The binder covers a mostly helical surface of a cyclic nucleotide-binding domain protein from Alphaproteobacteria. This surface runs from a patch of phenylalanine and leucine side chains, along a helix that mixes small nonpolar residues with charged ones, to the loops beyond. The binder is a 94-residue minibinder that lays its third helix along this track, with further contacts from its second.

Target sequence: MLPEPYDLLPTTALSPQSVAAGDVLFRQGTRTRGLYVLKSGRVHLERVGPNGERLIIHRAGPGTSFAEASVFSERYHCDAIIMDAGELVRIDKSAVLAAFGNPDFARAYACLAAQQVQAHRQIMEIVGIRRAEDRVMAGIVAGFLDGTVVDFAVRLQLTQETTYRALRALVEAGRVINPSRGTYRLA

Starting binder sequence: HKLTKKEFKKFLDNFMKELEELHKEAAKKFGEEYLSFVSDDDIKGLRFLKKFLVKNFDKAKDQAKEFVRIFRGLMKMFKENYDEFEKLEKRRKQ

Predicted structure:
């Protein structure tokens, strides 16, 4: 099932594709083809930061879409790297643009934009929390720990070291449980 | 009250003008951190949507009031996002 608003597209707009771990789905600077919906597997959107290091700017899991902005851009602004093998669907940007002829699609797209802006505001509220332990707790409550602790730390604008120390303190206080390596949830 | 095409277009033109001014100011003031949340392509997407809705008003007119409500909400959220960046910048300087 495609996420909104792409669930309104005909099946003829969908180009299924199987991918293997390590595959590069697209590279920064190449011509855009469209957006993707991930059915299974895991994808990182990455680019080179100002200090020459690779930055994960987005992680996509099953049932989510990514590279949506490519519909309105000529070139991709990041690399898309397949982390876990899986199945995905490409939606050509021409199909998305044609779908705007359907006012229900246009309305759903506008609603999605509103939801995304609200989510960005929530992230900004959390990164404004001064105490690392409180910020990490707020991030967990908000559901931002949905992958690696490394990615979580980046979202919270904390170092990995600070993030792990905060997680350890929360576990010791009984507020968070650590059921397996690298996995944390509310107690 | 039923919106005319002219009224709808005027609303959307004003929305886009205000949004593009806000985005330009935020990008200049807050740089890459802001742009990682609200990209130039996000703004292009809304500009395209505005052009499409006006061009195809006859298809969209039954939902025109709903679109106005949605876009008003969007502007409020973009302004609140800008305000959060200002608060964050203030805290970091202290």
């Amino acid at each position: 099932m495609l996420p909104e608003p792409y669930d309104l597209l005909p099946t003829t707009a969908l180009s299924p594709q199987s991918v293997a771990a390590g595959d590069v789905l697209f590279r920064q600077g190449t011509r855009t083809r469209g957006l993707y919906v991930l059915k299974s597997g895991r994808v990182h959107l990455e680019r080179v930061g100002p200090n020459g290091e690779r930055l994960i700017i987005h992680r996509a899991g099953p049932g989510t879409s990514f590279a949506e902005a490519s519909v309105f851009s000529e070139r991709y602004h990041c690399d898309a790297i397949i982390m876990d093998a899986g199945e995905l669907v490409r939606i050509d940007k021409s199909a998305v643009l044609a779908a705007f002829g359907n006012p229900d699609f246009a309305r759903a797209y506008a609603c999605l934009a509103a939801q995304q802006v609200q989510a960005h505001r929530q992230i900004m509220e959390i990164v404004g929390i001064r105490r690392a332990e409180d910020r990490v707790m707020a991030g967990i409550v908000a559901g931002f720990l949905d992958g690696t602790v490394v990615d979580f730390a980046v979202r919270l604008q904390l170092t990995q070291e600070t993030t792990y120390r905060a997680l350890r303190a929360l576990v010791e206080a009984g507020r968070v449980i650590n059921p397996s390596r690298g996995t944390y949830r509310l107690a | 009250h039923k919106l005319t095409k002219k009224e709808f277009k005027k609303f959307l033109d004003n929305f886009m003008k205000e949004l593009e001014e806000l985005h330009k100011e935020a990008a200049k003031k807050f740089g890459e951190e802001y742009l990682s949340f609200v990209s130039d392509d996000d703004i292009k997407g809304l500009r395209f949507l505005k052009k499409f809705l006006v061009k195809n008003f006859d298809k969209a007119k039954d939902q025109a009031k709903e679109f106005v409500r949605i876009f008003r909400g969007l502007m409020k959220m973009f302004k609140e996002n800008y305000d959060e960046f200002e608060k964050l910048e203030k805290r970091r300087k202290q």

The structures and binding effects described here are plausible, but all are computed predictions and none is a measurement. Each design mutates the running best, initially the starting binder, and is compared with it.

## Design 1: positions 32, 81 and 92

Combining E to Q at position 32, N to E at position 81 and R to Y at position 92 is predicted to destabilize the complex greatly. In the starting binder, E32 forms a salt bridge with target R47, R92 hydrogen-bonds to target Q157, and N81 only grazes target H120, R121 and M124. The variant cannot be placed reliably on the target, so its contacts are unknown and no single mutation can be blamed.

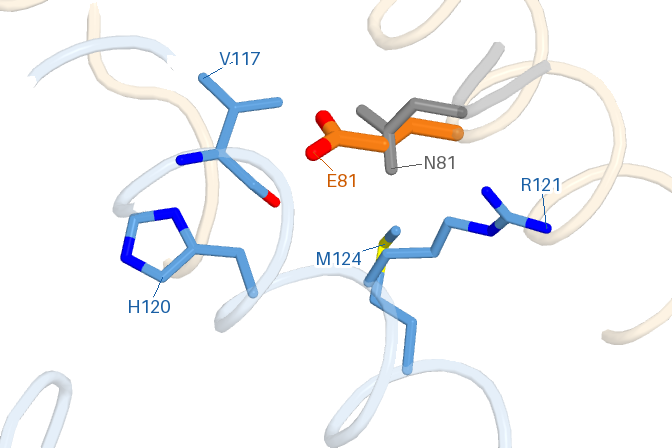
N to E at binder position 81, with the old side chain in gray, the new one in orange, and target V117, H120, R121 and M124 in blue. Throughout, dashed lines are the polar contacts of just the one model drawn; the text goes by what most predictions agree on, which may be fewer bonds.

## Design 2: positions 48 and 84

F to R at position 48, together with E to W at position 84, is predicted to destabilize the complex. Binder F48 rests against target F72, L97 and F100, while binder E84 lies beside the like-charged target E125. The variant has no dependable modelled arrangement. A charge in a nonpolar patch is a plausible cost, but the bulky tryptophan may also contribute.

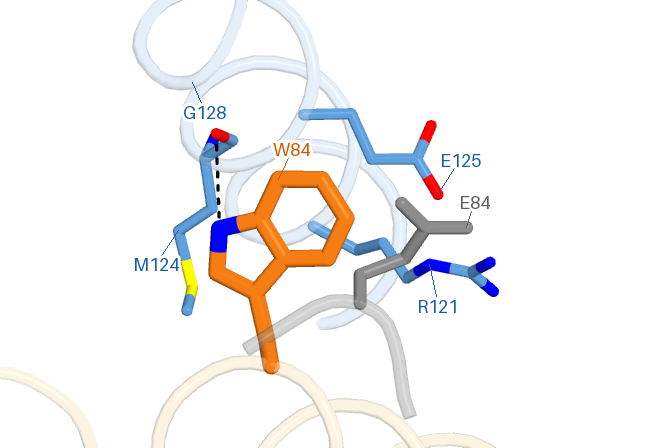
E to W at binder position 84, with target R121, M124, E125 and G128.

## Design 3: position 81

N to L at position 81 is predicted to stabilize the complex greatly. Where the asparagine hardly reaches the target from the third helix, leucine packs against target V117, H120 and R121. Elsewhere, binder E66 gains contact with target R107.

Leucine favors helices and is close to asparagine in size, but has no polar group to strip of water. It probably suits the valine, the histidine ring and the hydrocarbon stem of the arginine. This design becomes the running best.

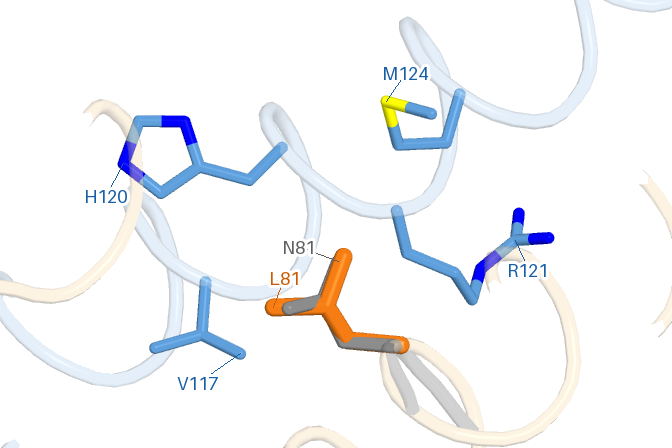
N to L at binder position 81, with target V117, H120, R121 and M124.

## Design 4: positions 53, 66 and 84

This design carries L to Q at position 53, E to W at position 66 and E to Y at position 84, and the prediction is a large destabilization. In the running best, L53 skims target A106, E66 leans on target R107, and E84 forms a salt bridge with target R121. With no trustworthy placement for the variant, the three effects cannot be separated. None of the mutations is kept.

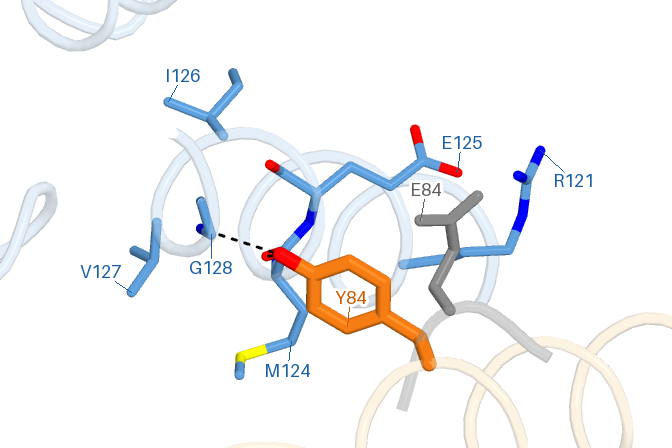
E to Y at binder position 84, with target R121 and M124 through G128.

## Design 5: position 78

F to Y at position 78 leaves the predicted stability about the same. Either ring sits against target V117, suggesting that the added hydroxyl is tolerated but contributes little. Binder E32 picks up a salt bridge with target R47, while binder E66 loses contact with target R107. The running best keeps F78.

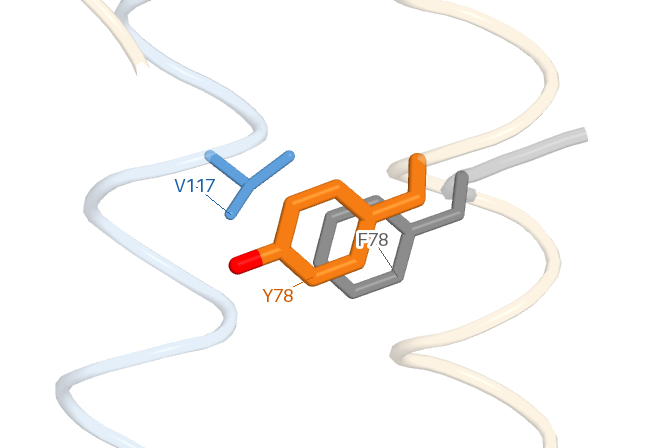
F to Y at binder position 78, with target V117.

## Design 6: positions 33 and 59

Pairing E to Q at position 33 with K to H at position 59 is predicted to destabilize the complex. Binder E33, in the second helix, hydrogen-bonds to target Q157, which the glutamine merely brushes. At position 59, both side chains make only marginal contact around target P103.

Binder E84 also loses its salt bridge with target R121, although contacts with target R47 and M124 are gained. These mixed changes do not establish a cause, and the pair is dropped.

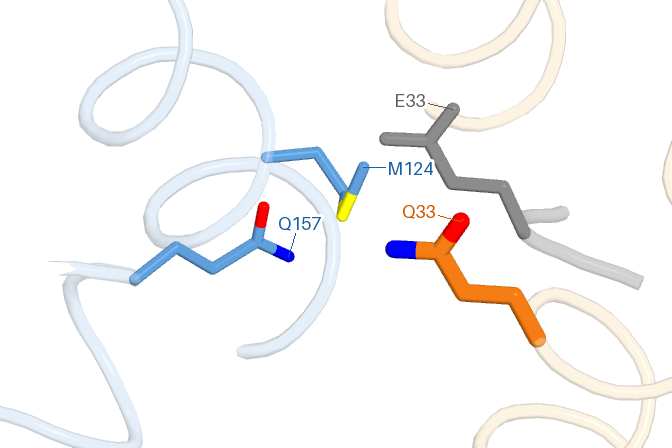
E to Q at binder position 33, with target M124 and Q157.

## Design 7: position 45

With G to N at position 45, the complex is predicted to be destabilized. The glycine lies just within reach of target F72 and Y109. Asparagine packs against that F72, but binder F48 loses contact with target F100. A larger, polar side chain may disturb the fit of this aromatic patch, so an added contact need not be a gain. Glycine stays.

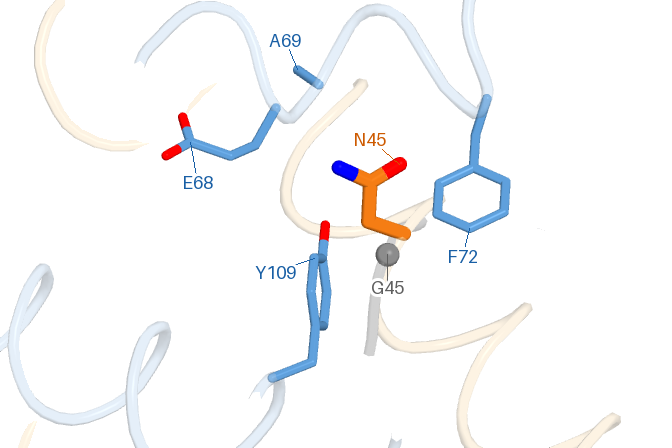
G to N at binder position 45, with target E68, A69, F72 and Y109.

## Design 8: position 84

On its own, E to Y at position 84 is predicted to destabilize the complex greatly. The glutamate sits near the negative target E125, yet also pairs with the positive target R121. The tyrosine variant has no reliable modelled position and is set aside.

This mutation could be enough to account for design 4. Since design 6 loses the same salt bridge at a smaller predicted cost, the bulk of the ring may be part of the problem, which would also fit the tryptophan in design 2.

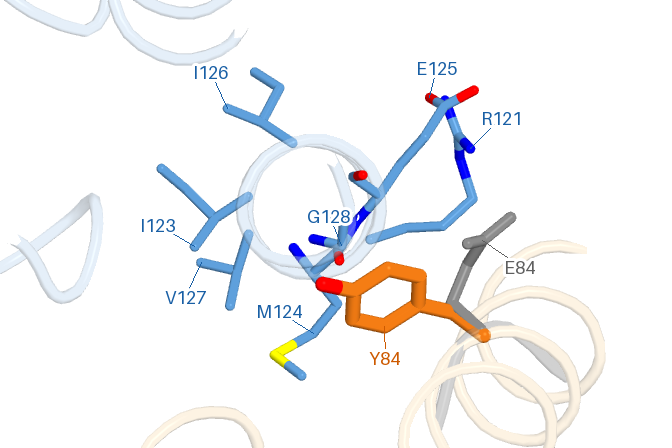
E to Y at binder position 84, laid onto the earlier design's pose, with target R121 and I123 through G128.

## Design 9: position 41

D to Y at position 41 is predicted to neither stabilize nor destabilize the complex appreciably. The aspartate hydrogen-bonds to target S73, in a loop, and tyrosine packs against the same serine. One kind of contact seems to compensate for the other. The running best retains D41.

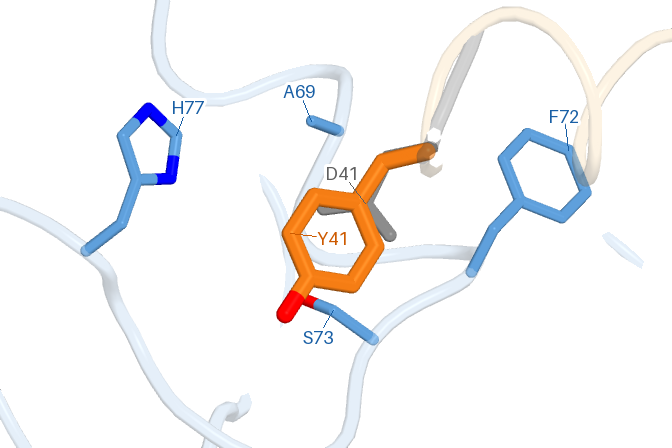
D to Y at binder position 41, with target A69, F72, S73 and H77.

## Design 10: positions 33 and 37

E to R at position 33 and F to D at position 37 together leave predicted stability essentially unchanged. Position 33 gives up its hydrogen bond to target Q157. Position 37 loses packing with target I123 and M124, but keeps both its packing and its backbone hydrogen bond with target H120. The salt bridge from binder E84 to target R121 disappears too.

The contacts do not explain why these losses cost so little, but neither lost polar link appears indispensable. The mutations are not carried forward.

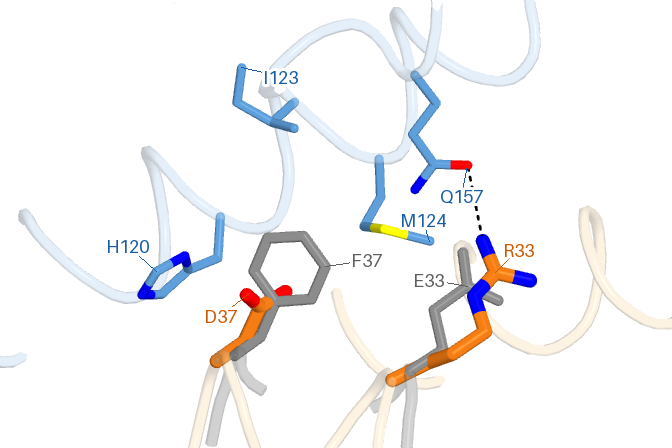
F to D at binder position 37 and E to R at position 33, with target H120, I123, M124 and Q157.

## Design 11: positions 37, 48 and 52

F to K at position 37, F to I at position 48 and F to A at position 52 are jointly predicted to stabilize the complex. Binder K37 holds on to target H120 but not I123 or M124. Binder I48 still meets target F72 and F100 but not L97, and binder A52 keeps target F100 while releasing L97 and G101.

Elsewhere, binder E33, N56 and F67 gain packing with target M124, G101 and P103 respectively, as other contacts with target A110, A114 and R121 lapse. Removing large rings may let the helices settle differently, though no one mutation can take the credit. All three enter the running best.

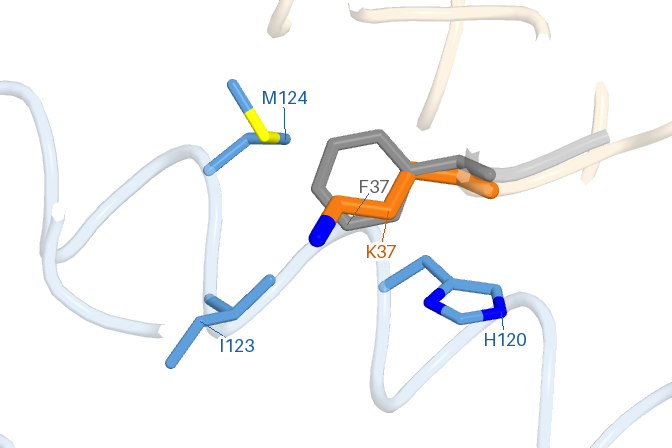
F to K at binder position 37, with target H120, I123 and M124.

## Design 12: position 91

R to K at position 91 makes little difference to predicted stability. Near the end of the third helix, the arginine only skirts target G128 and R130, whereas the lysine makes a backbone hydrogen bond with that R130. The positive charge is conserved, and the swap seems to matter little at this edge. Binder R91 remains.

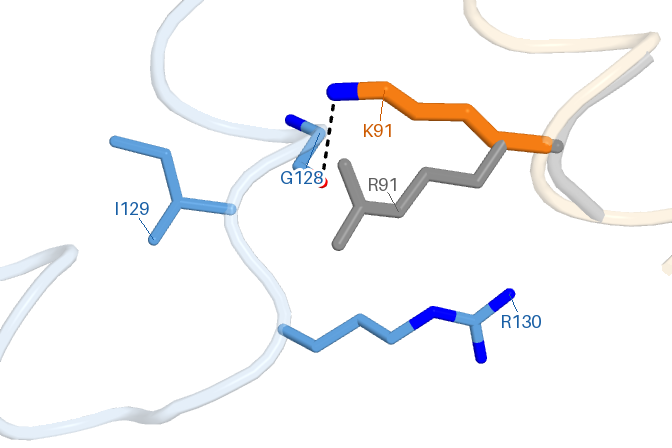
R to K at binder position 91, with target G128, I129 and R130.

## Design 13: positions 37 and 48

K to L at position 37, with I to F at position 48, is predicted to stabilize the complex. Leucine preserves the contacts with target H120 and adds target M124. Phenylalanine again reaches target L97 as well as F72 and F100. Binder D41 and L49 gain packing with target A69 and A110 respectively, while binder F67 leaves target P103.

Both mutations plausibly improve nonpolar coverage, but their shares are unknown. This design, which retains binder A52 and L81, becomes the running best.

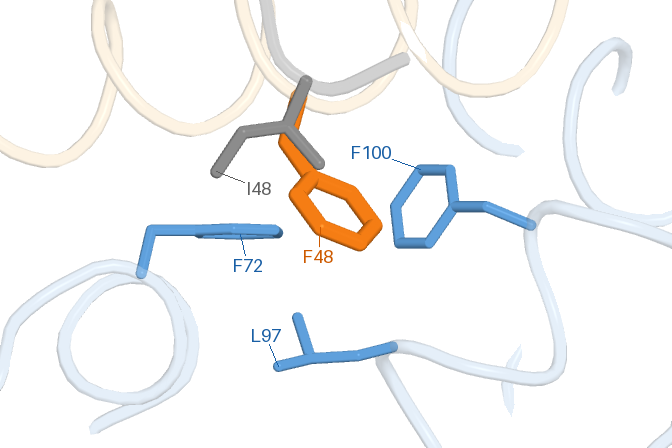
I to F at binder position 48, with target F72, L97 and F100.

## Design 14: position 78

In this new background, F to Y at position 78 is predicted to leave the complex about as stable as before. Both side chains contact target V117, and as in design 5 the hydroxyl finds no target partner. Phenylalanine is kept.

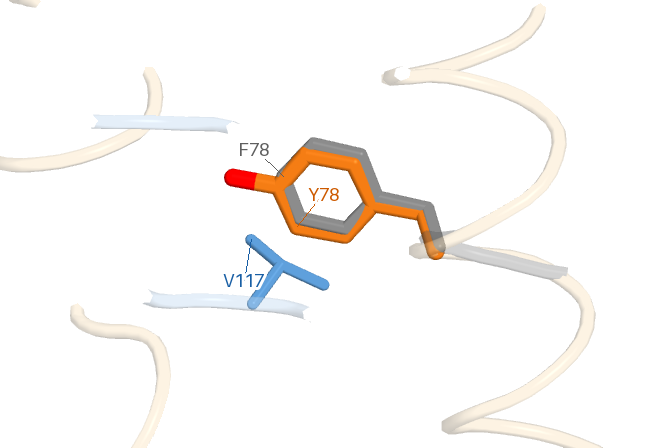
F to Y at binder position 78, beside target V117.

## Design 15: positions 66 and 67

E to Y at position 66, combined with F to G at position 67, is predicted to destabilize the complex. Tyrosine maintains the glutamate's contact with target R107, but glycine cannot replace the ring that lies against target A106 and R107. Binder I70 also loses target C111, and contacts shift around target G101 and P103. Glycine probably leaves a gap and weakens the helix, although its effect is not isolated. Neither mutation is kept.

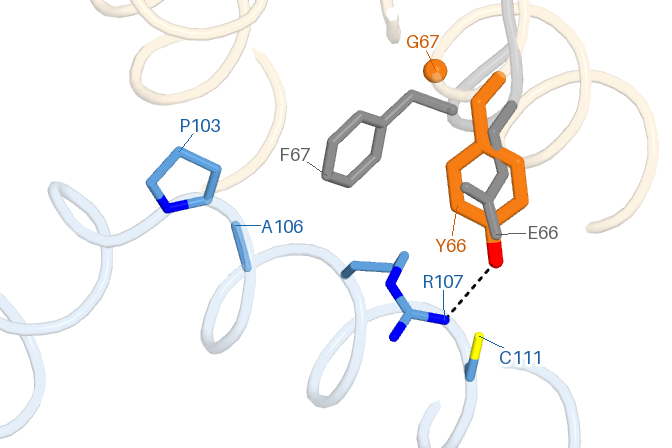
F to G at binder position 67 and E to Y at position 66, with target P103, A106, R107 and C111.

## What this target wants from a binder

Design 13 ranks best overall, with a complex predicted to be far more stable than the starting one. Its net mutations are F to L at position 37, F to A at position 52 and N to L at position 81.

Final binder sequence: HKLTKKEFKKFLDNFMKELEELHKEAAKKFGEEYLSLVSDDDIKGLRFLKKALVKNFDKAKDQAKEFVRIFRGLMKMFKELYDEFEKLEKRRKQ

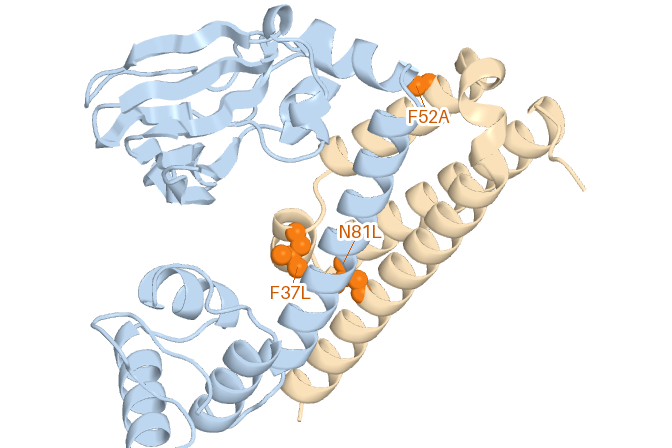
The whole final complex, with the target in pale blue, the binder in pale orange, and side chains that differ from the start as orange spheres.

The predictions favor a nonpolar stripe along the binder's third helix. The clearest preference is leucine at position 81, facing target V117, H120 and R121. Binder F48 covers target F72, L97 and F100, and binder F67 covers target A106 and R107. Binder L49, I70, L74, M77 and F85 fill out the modelled stripe but are never varied. Leucine at 37, phenylalanine at 48 and a small alanine at 52 are favored only on evidence from combined mutations.

Polar contacts border the stripe, including binder E32 with target R47 and binder E33 with target Q157. The predictions accept either phenylalanine or tyrosine at binder position 78, aspartate or tyrosine at 41, and arginine or lysine at 91. They favor keeping glutamate at 84 over a bulky aromatic, despite the like charge nearby, and glycine at 45 over asparagine. With less certainty, they also argue against arginine at 48 and glycine at 67.